# Minibinder design against an FtsJ domain protein

The target is a bacterial ribosomal RNA methyltransferase FtsJ domain-containing protein.

Target sequence: MEYVSRAGIKMAHALDAFQIDVTGFECADFGCNAGGFTDCLLKRGATKVIAVDTGYGMLDWKLRNDPRVDVRERTNVLYSPVPPEGVDIVVLDMAWTRQRHSIPVAVRWLRPTGCIVALIKPHYESQGDERKALVKGCLPAHIAVDVVHRVLAEMPEFGVQVIADCPSPLEGGGGNSEHLALLRLTNKPAVE

Starting binder sequence: GREFLEKFKEMVKEFAEVFENAKNEEDYKKLKKMAKEIRDYLASSPNKYDKQFARIMEDKIEAADDFDSPELLEHLVIMVEIFLEFMEKLAKQ

Structure prediction before any mutation:
């Protein structure tokens, strides 16, 4: 059975590769679009998904009508209220919003034992000289690898540690490579 | 304060109108210029939310050049409108 979009295949791969059992989880899907990530989480046993997107009318009708899905379209997660009880997992697929902006928000949404699965799009993360390597929106593979390494190395600045990472099983738009990462909160004591 | 918000509303209204009527490369160049003006206006604010959104706009403006995507400009208009709504909510507090 296929998901509502091909993004569901990417999430399934992450859950399998990172050995994450989402049975009974309450989840947040940042950048839900048609809901491929949300659909995957529900099929894997999640009990609730808060599906957030700046768009409107994109979420598949089946998911929109599912009582387990809290639909928050025309919503920018950066300015949205944090659920008071938190969530067990945040999944990120936010086009044109770099991880440095979205990960800190995801951290505030997490329960202490929670995790983040992020889809890294190196072509959207490129900056400075890296951007000069783009050809019609596509980043050469060797530059994409370097961008992924840089983004992963930056994660501790956002209060998370990288537990695992792997290539996405599917290319993004324009044939760009994509990368999946499992992140958890760092257990750093307060410096005060 | 309120004067800053009222000017921002005017900038957003004009930005959205130009996007709705955009038909050619010159119109899209005008939209990118307007996006830069909005970014600079927000960056000048002492408010942390305005400054944060200006940095996000910079990323989007760079992407608009990199990916030649009318959908990205539409997404930017939507995000600016949502941010205006957020500012209006804060002003009512």
């Amino acid at each position: 059975m296929e998901y509502v979009s091909r993004a569901g295949i990417k999430m399934a791969h992450a859950l399998d590769a990172f050995q994450i059992d989402v049975t009974g989880f309450e989840c947040a899907d940042f950048g839900c679009n048609a809901g491929g990530f949300t659909d995957c989480l529900l099929k894997r046993g999640a009990t609730k998904v808060i599906a957030v997107d700046t768009g409107y009318g994109m979420l598949d009708w089946k998911l929109r009508n599912d009582p387990r899905v809290d639909v928050r379209e025309r919503t920018n997660v950066l300015y949205s209220p944090v659920p008071p009880e938190g969530v067990d997992i945040v999944v990120l697929d936010m086009a044109w919003t770099r991880q440095r902006h979205s990960i800190p928000v995801a951290v505030r949404w997490l329960r202490p034992t929670g995790c983040i699965v992020a889809l890294i799009k190196p072509h959207y993360e490129s900056q400075g000289d890296e951007r000069k390597a783009l050809v019609k929106g596509c980043l050469p593979a060797h530059i994409a690898v370097d961008v992924v390494h840089r983004v992963l190395a930056e994660m501790p600045e956002f209060g998370v540690q990288v537990i695992a990472d792997c290539p996405s099983p599917l290319e993004g738009g324009g044939g760009n490579s994509e990368h999946l990462a499992l992140l958890r909160l760092t257990n750093k004591p307060a410096v005060e | 304060g309120r004067e800053f918000l009222e000017k921002f509303k005017e900038m957003v209204k004009e930005f959205a109108e130009v996007f709705e009527n955009a038909k050619n490369e010159e119109d899209y160049k005008k939209l990118k210029k307007m996006a830069k003006e909005i970014r600079d206006y927000l960056a000048s604010s002492p408010n942390k939310y305005d400054k944060q959104f200006a940095r996000i706009m910079e990323d989007k403006i760079e992407a608009a050049d990199d990916f030649d995507s009318p959908e990205l400009l539409e997404h930017l208009v939507i995000m600016v409108e949502i941010f205006l709504e957020f500012m209006e909510k804060l002003a009512k507090q």

Every structure and effect on binding described here was computed from predictions of the interface, and none was measured.

## Round 1: F86H

The binder's Phe86, on helix 4, rested against Tyr79 in a target loop. With F86H, predicted affinity fell, and the starting design remained the baseline. The mutant could not be placed reliably on the target. Histidine is smaller and more polar than phenylalanine, so it probably made a poorer partner for the tyrosine ring.

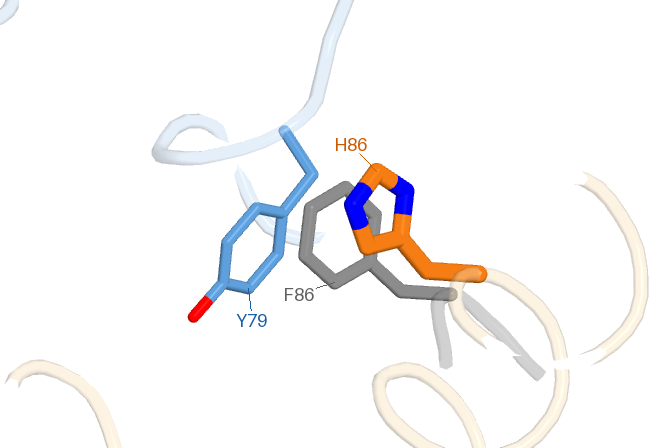
Close-up of F86H and the target's Tyr79, with the old side chain in gray, the new one in orange and target residues in blue. Here and below, any dashes link polar atoms that lie close in one sampled model; a bond that most other predictions lack is treated as absent in the text.

## Round 2: I82Q

Ile82, also on the binder's helix 4, lay against the target's Thr54 and Arg74. I82Q ranked far lower and was dropped. No trustworthy binding arrangement emerged. Threonine's methyl group and arginine's carbon chain both offer nonpolar surface, which likely suited isoleucine better than a polar amide.

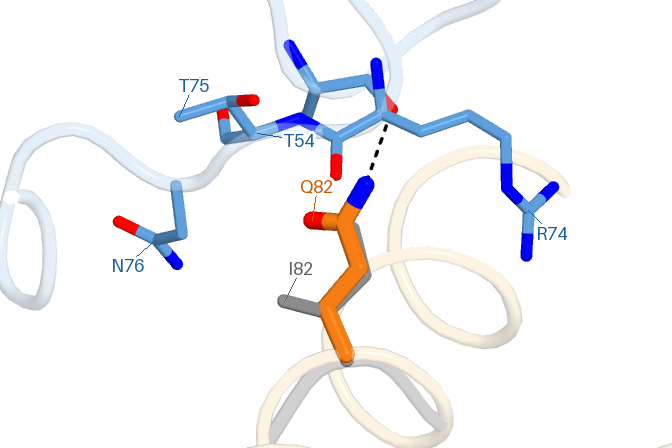
I82Q beside the target's Thr54, Arg74, Thr75 and Asn76.

## Round 3: H75V

His75 on helix 4 hydrogen-bonded to the target's Thr54 and leaned on its Trp96. Predicted affinity was much lower with H75V, so the baseline stood. The modelled complex was too uncertain to interpret. Valine cannot form a side-chain hydrogen bond and has no ring to lay against tryptophan, and either loss may have mattered.

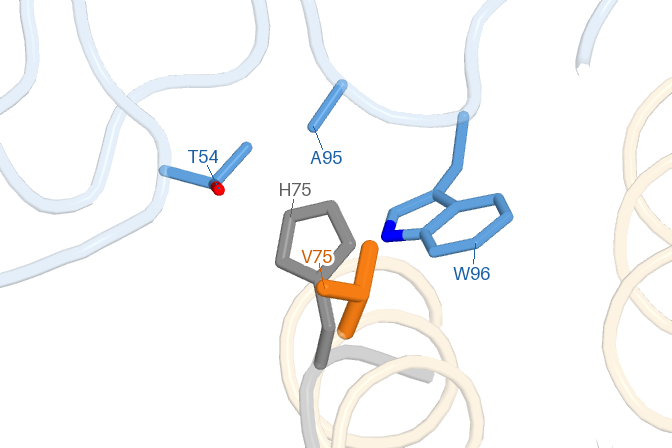
H75V with the target's Thr54, Ala95 and Trp96.

## Round 4: Q52H + K60R + E81D

On the binder's helix 3, Gln52 only grazed the target's Tyr79. Lys60, on the same helix, lay against the target's Trp96 and hydrogen-bonded to Thr97 and the backbone of Ala95 and Trp96. Glu81 on helix 4 formed a salt bridge with the target's Arg74.

Q52H + K60R + E81D ranked higher and became the baseline. His52 settled against the target's Tyr79 and hydrogen-bonded to it and to His101. Arg60 stayed on Trp96 without the lysine's hydrogen bonds, and Asp81 kept the salt bridge. The new histidine contacts were a plausible source of the gain, but this round could not separate the mutations.

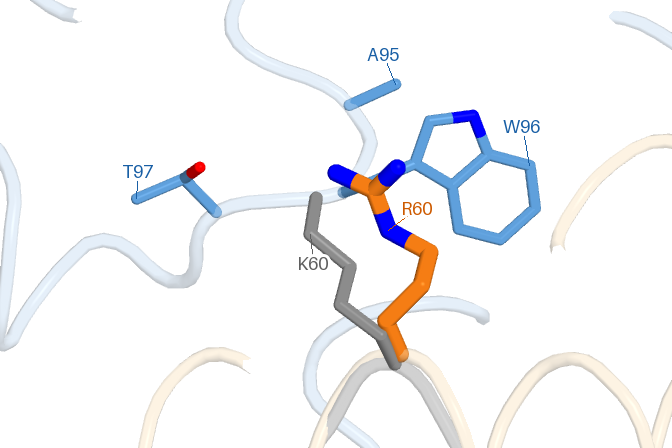
K60R near the target's Ala95, Trp96 and Thr97.

## Round 5: R60K + E62M + F83Y

The binder's Arg60 touched the target's Trp96, Glu62 on helix 3 lay along Arg131 and paired with its charge, and Phe83 on helix 4 met Tyr79. Under R60K + E62M + F83Y, predicted affinity fell sharply, and the set was discarded. The prediction gave no dependable placement. Removing the charge at position 62 or adding a hydroxyl at 83 could have hurt, but no single mutation could be blamed.

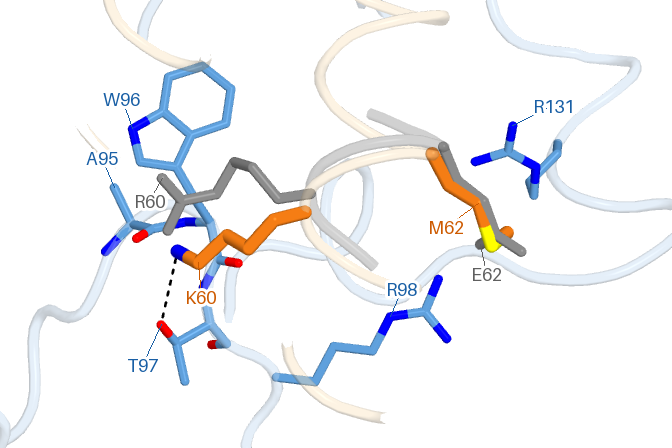
R60K and E62M with the target's Ala95, Trp96, Thr97, Arg98 and Arg131.

## Round 6: E62Y

Glu62 still had its salt bridge and side-chain contact with the target's Arg131. E62Y ranked lower, and the glutamate was retained. Tyr62 lay against Arg131 but could not form the salt bridge, and farther away the binder's Tyr49 and His52 lost their packing against the target's Tyr79. This arginine-rich patch seemed to prefer a negative charge to an aromatic ring.

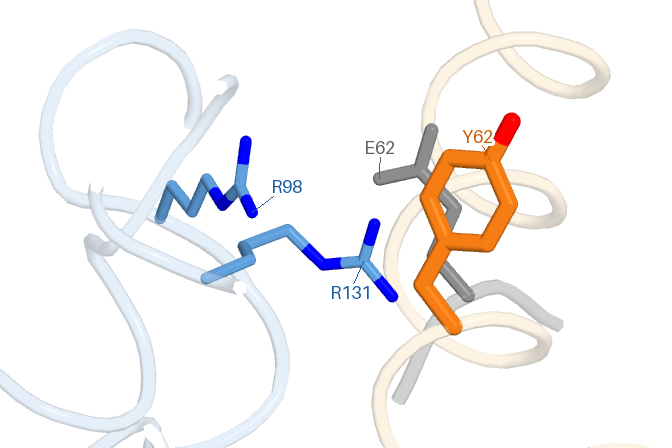
E62Y next to the target's Arg98 and Arg131.

## Round 7: I82D

I82D put an acid in place of the isoleucine that contacted the target's Thr54 and Arg74. Predicted affinity was far lower, leaving the baseline unchanged. As with glutamine, the binder had no convincing position on the target. A nearby arginine might seem to invite aspartate, but this spot apparently needed nonpolar contact, and burying a carboxylate carries a high desolvation cost.

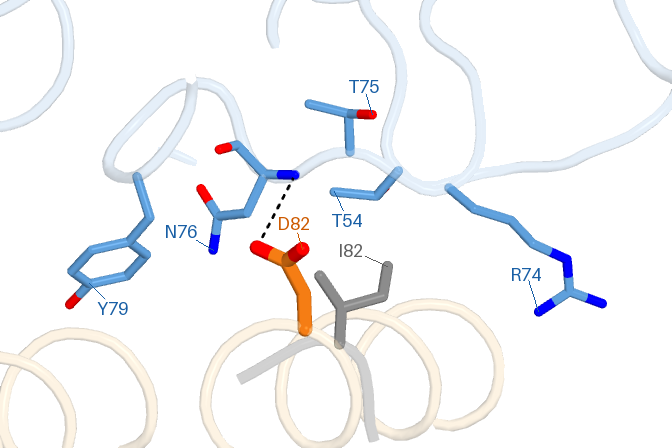
I82D among the target's Thr54, Arg74, Thr75, Asn76 and Tyr79.

## Round 8: H52S

The binder's His52 sat against the target's Tyr79 and hydrogen-bonded to both Tyr79 and His101. H52S ranked much lower and was not kept. Ser52 made no lasting contact with the target, and the binder's Tyr49 also came away from Tyr79. Serine was probably too short to reach either partner, and it had no ring to offer.

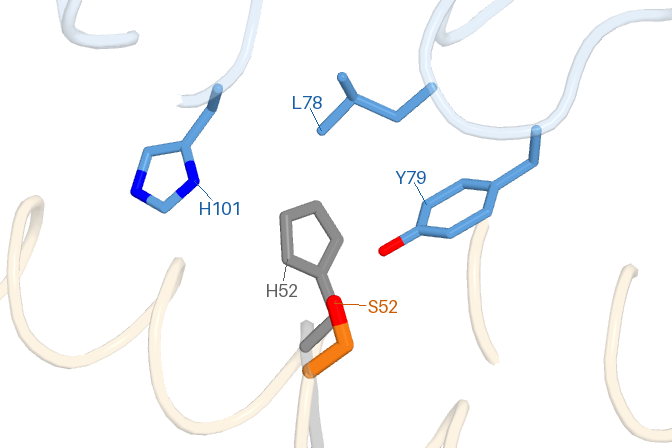
H52S with the target's Leu78, Tyr79 and His101.

## Round 9: A63Q

Ala63 on helix 3 touched the target's Trp96. Predicted affinity rose with A63Q, which joined the baseline. Gln63 kept the contact and added hydrogen bonds to the target's backbone at Trp96 and Tyr124. The longer side chain likely brought its amide to backbone groups that alanine's methyl could neither reach nor bond with.

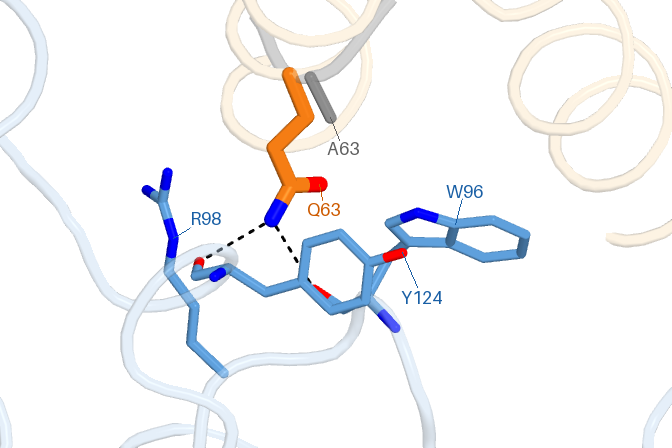
A63Q beside the target's Trp96, Arg98 and Tyr124.

## Round 10: H52Q

H52Q restored the starting residue in place of the histidine that engaged the target's Tyr79 and His101. The design ranked lower, so His52 stayed. Gln52 again only brushed Tyr79, and the binder's Arg60 lost a hydrogen bond that it had by then formed with the target's Trp96 backbone. This single reversion supported a contribution from His52 to the gain in round 4. Together with the serine result, it suggested that polarity was not enough and that the ring's shape mattered too.

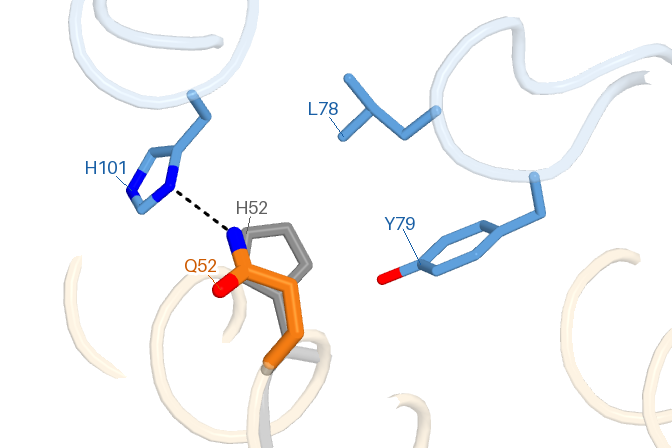
H52Q near the target's Leu78, Tyr79 and His101.

## Round 11: F67H

Phe67, in the loop between the binder's helices 3 and 4, nestled against the target's His123, Tyr124, Leu134 and Gly137. For F67H, predicted affinity was lower, and the mutation was set aside. His67 gained a hydrogen bond to the His123 backbone and kept the other contacts except Leu134. The new bond apparently did not make up for a smaller, less hydrophobic ring.

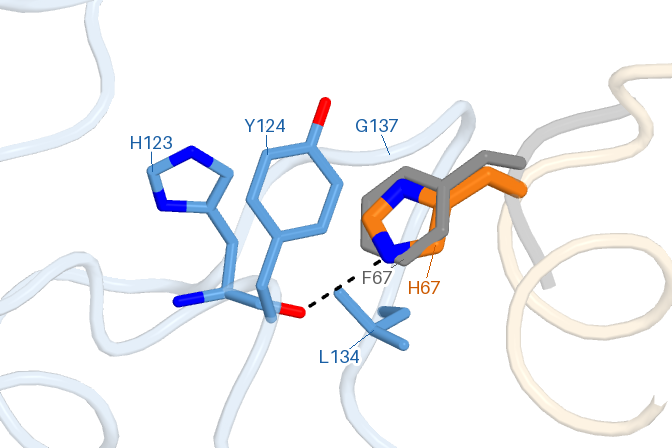
F67H with the target's His123, Tyr124, Leu134 and Gly137.

## Round 12: I82L

The binder's Ile82 still rested on the target's Thr54 and Arg74. I82L ranked higher and was carried forward. Leu82 held both contacts and also reached the target's Thr75. Leucine keeps the nonpolar character that glutamine and aspartate lacked, and branching one carbon farther out than isoleucine may have improved the fit. Its greater preference for helices could also have helped.

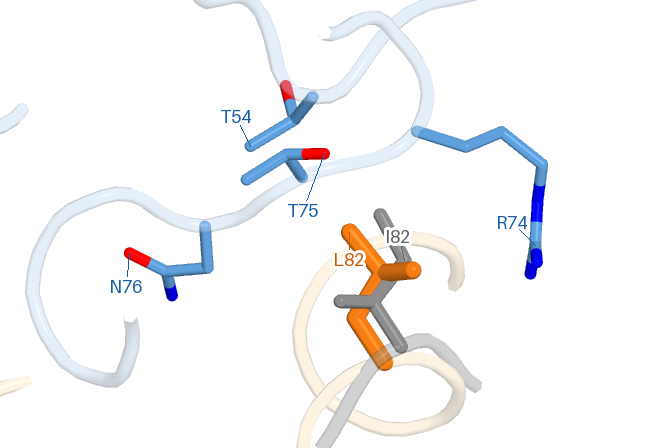
I82L against the target's Thr54, Arg74, Thr75 and Asn76.

## Round 13: M57L

Met57 on helix 3 had no persistent contact with the target. Predicted affinity was essentially unchanged by M57L, and the baseline kept methionine. Leu57 did not engage the target either, consistent with a conservative swap outside the contact surface.

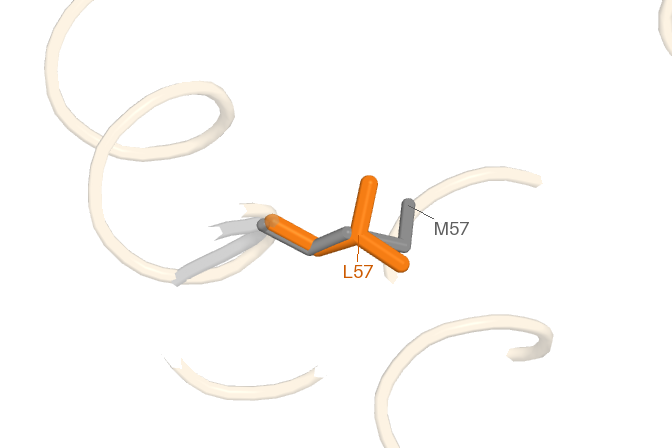
M57L, with no target residue close enough to be drawn.

## Round 14: L72F + F83V + F86W

On the binder's helix 4, Leu72 met the target's Trp96, while Phe83 and Phe86 both met its Tyr79. L72F + F83V + F86W ranked lower and was not adopted.

All three positions kept their partners, with Phe72 also reaching the target's Tyr124 and Trp86 its Pro81. The binder's Tyr49 gained contacts with the target's Leu78 and Arg108 and a backbone hydrogen bond to Tyr79. However, His52 lost its hold on Tyr79 and His101. The reshaped surface may have traded those interactions for less useful ones, though the individual mutations' effects remained unresolved.

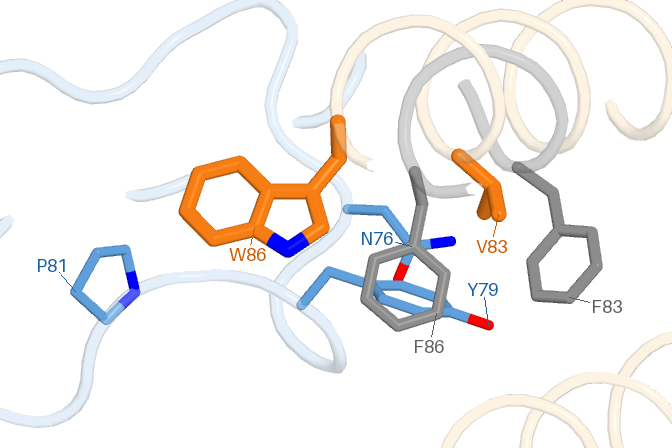
F86W and F83V around the target's Asn76, Tyr79 and Pro81.

## Round 15: K89L

Lys89 on helix 4 did not consistently touch the target. With K89L, predicted affinity fell, so lysine remained. Leu89 made no stable contact either, and the interface contacts did not explain the drop.

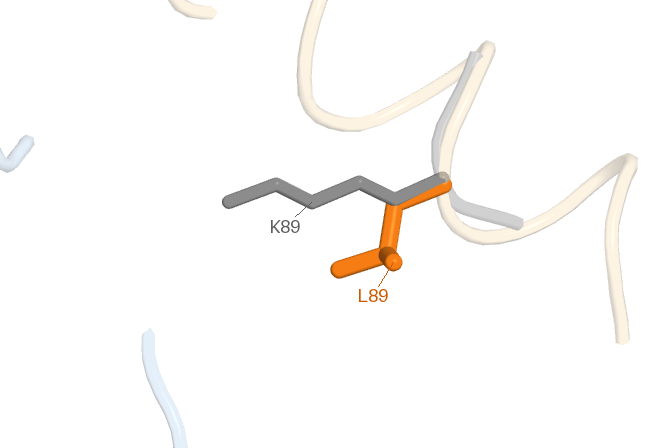
K89L, with no target residue near enough to show.

## The final design and what the target wants

The best design was the baseline from round 12, carrying Q52H + K60R + A63Q + E81D + I82L. It ranked far higher than the start, and its interface was predicted with confidence.

Final binder sequence: GREFLEKFKEMVKEFAEVFENAKNEEDYKKLKKMAKEIRDYLASSPNKYDKHFARIMEDRIEQADDFDSPELLEHLVIMVDLFLEFMEKLAKQ

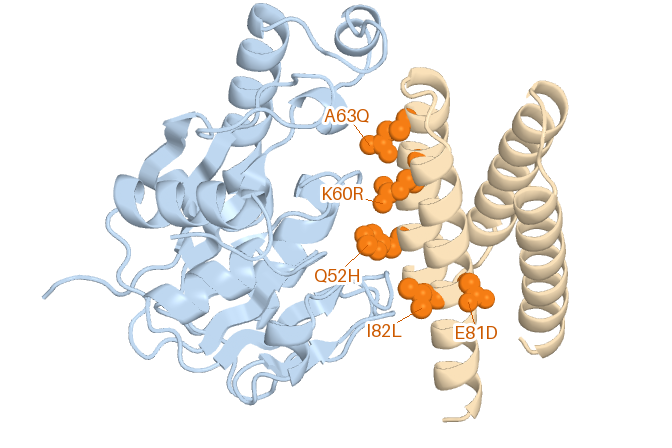
The final complex, with the target in pale blue, the binder in pale orange and side chains that differ from the start as orange spheres.

The predictions favored surrounding the target's Tyr79 with rings and nonpolar side chains, supplied by the binder's Tyr49, Phe53, Ile56, Phe83 and Phe86. At position 52 they preferred histidine, which linked the target's Tyr79 and His101. Around the target's Trp96, they favored His75, which also bonded to Thr54, and Gln63, which bonded to the target backbone. The binder's Arg60, Glu71 and Leu72 completed that patch.

Nonpolar side chains were preferred at two other sites: leucine at 82, against the target's Thr54, Arg74 and Thr75, and phenylalanine at 67, against its His123, Tyr124, Leu134 and Gly137. Acids met the target's arginines, with the binder's Asp59, Glu62 and Asp66 facing Arg98, Arg100 and Arg131, and Asp81 and Glu85 facing Arg74. Of these acids, only Glu62 was tested alone.

The predictions argued against polar residues at 82, histidine at 67 or 86, valine at 75, tyrosine at 62 and, for unclear reasons, leucine at 89. They also disfavored changes that broke His52's contacts, even when new contacts appeared elsewhere.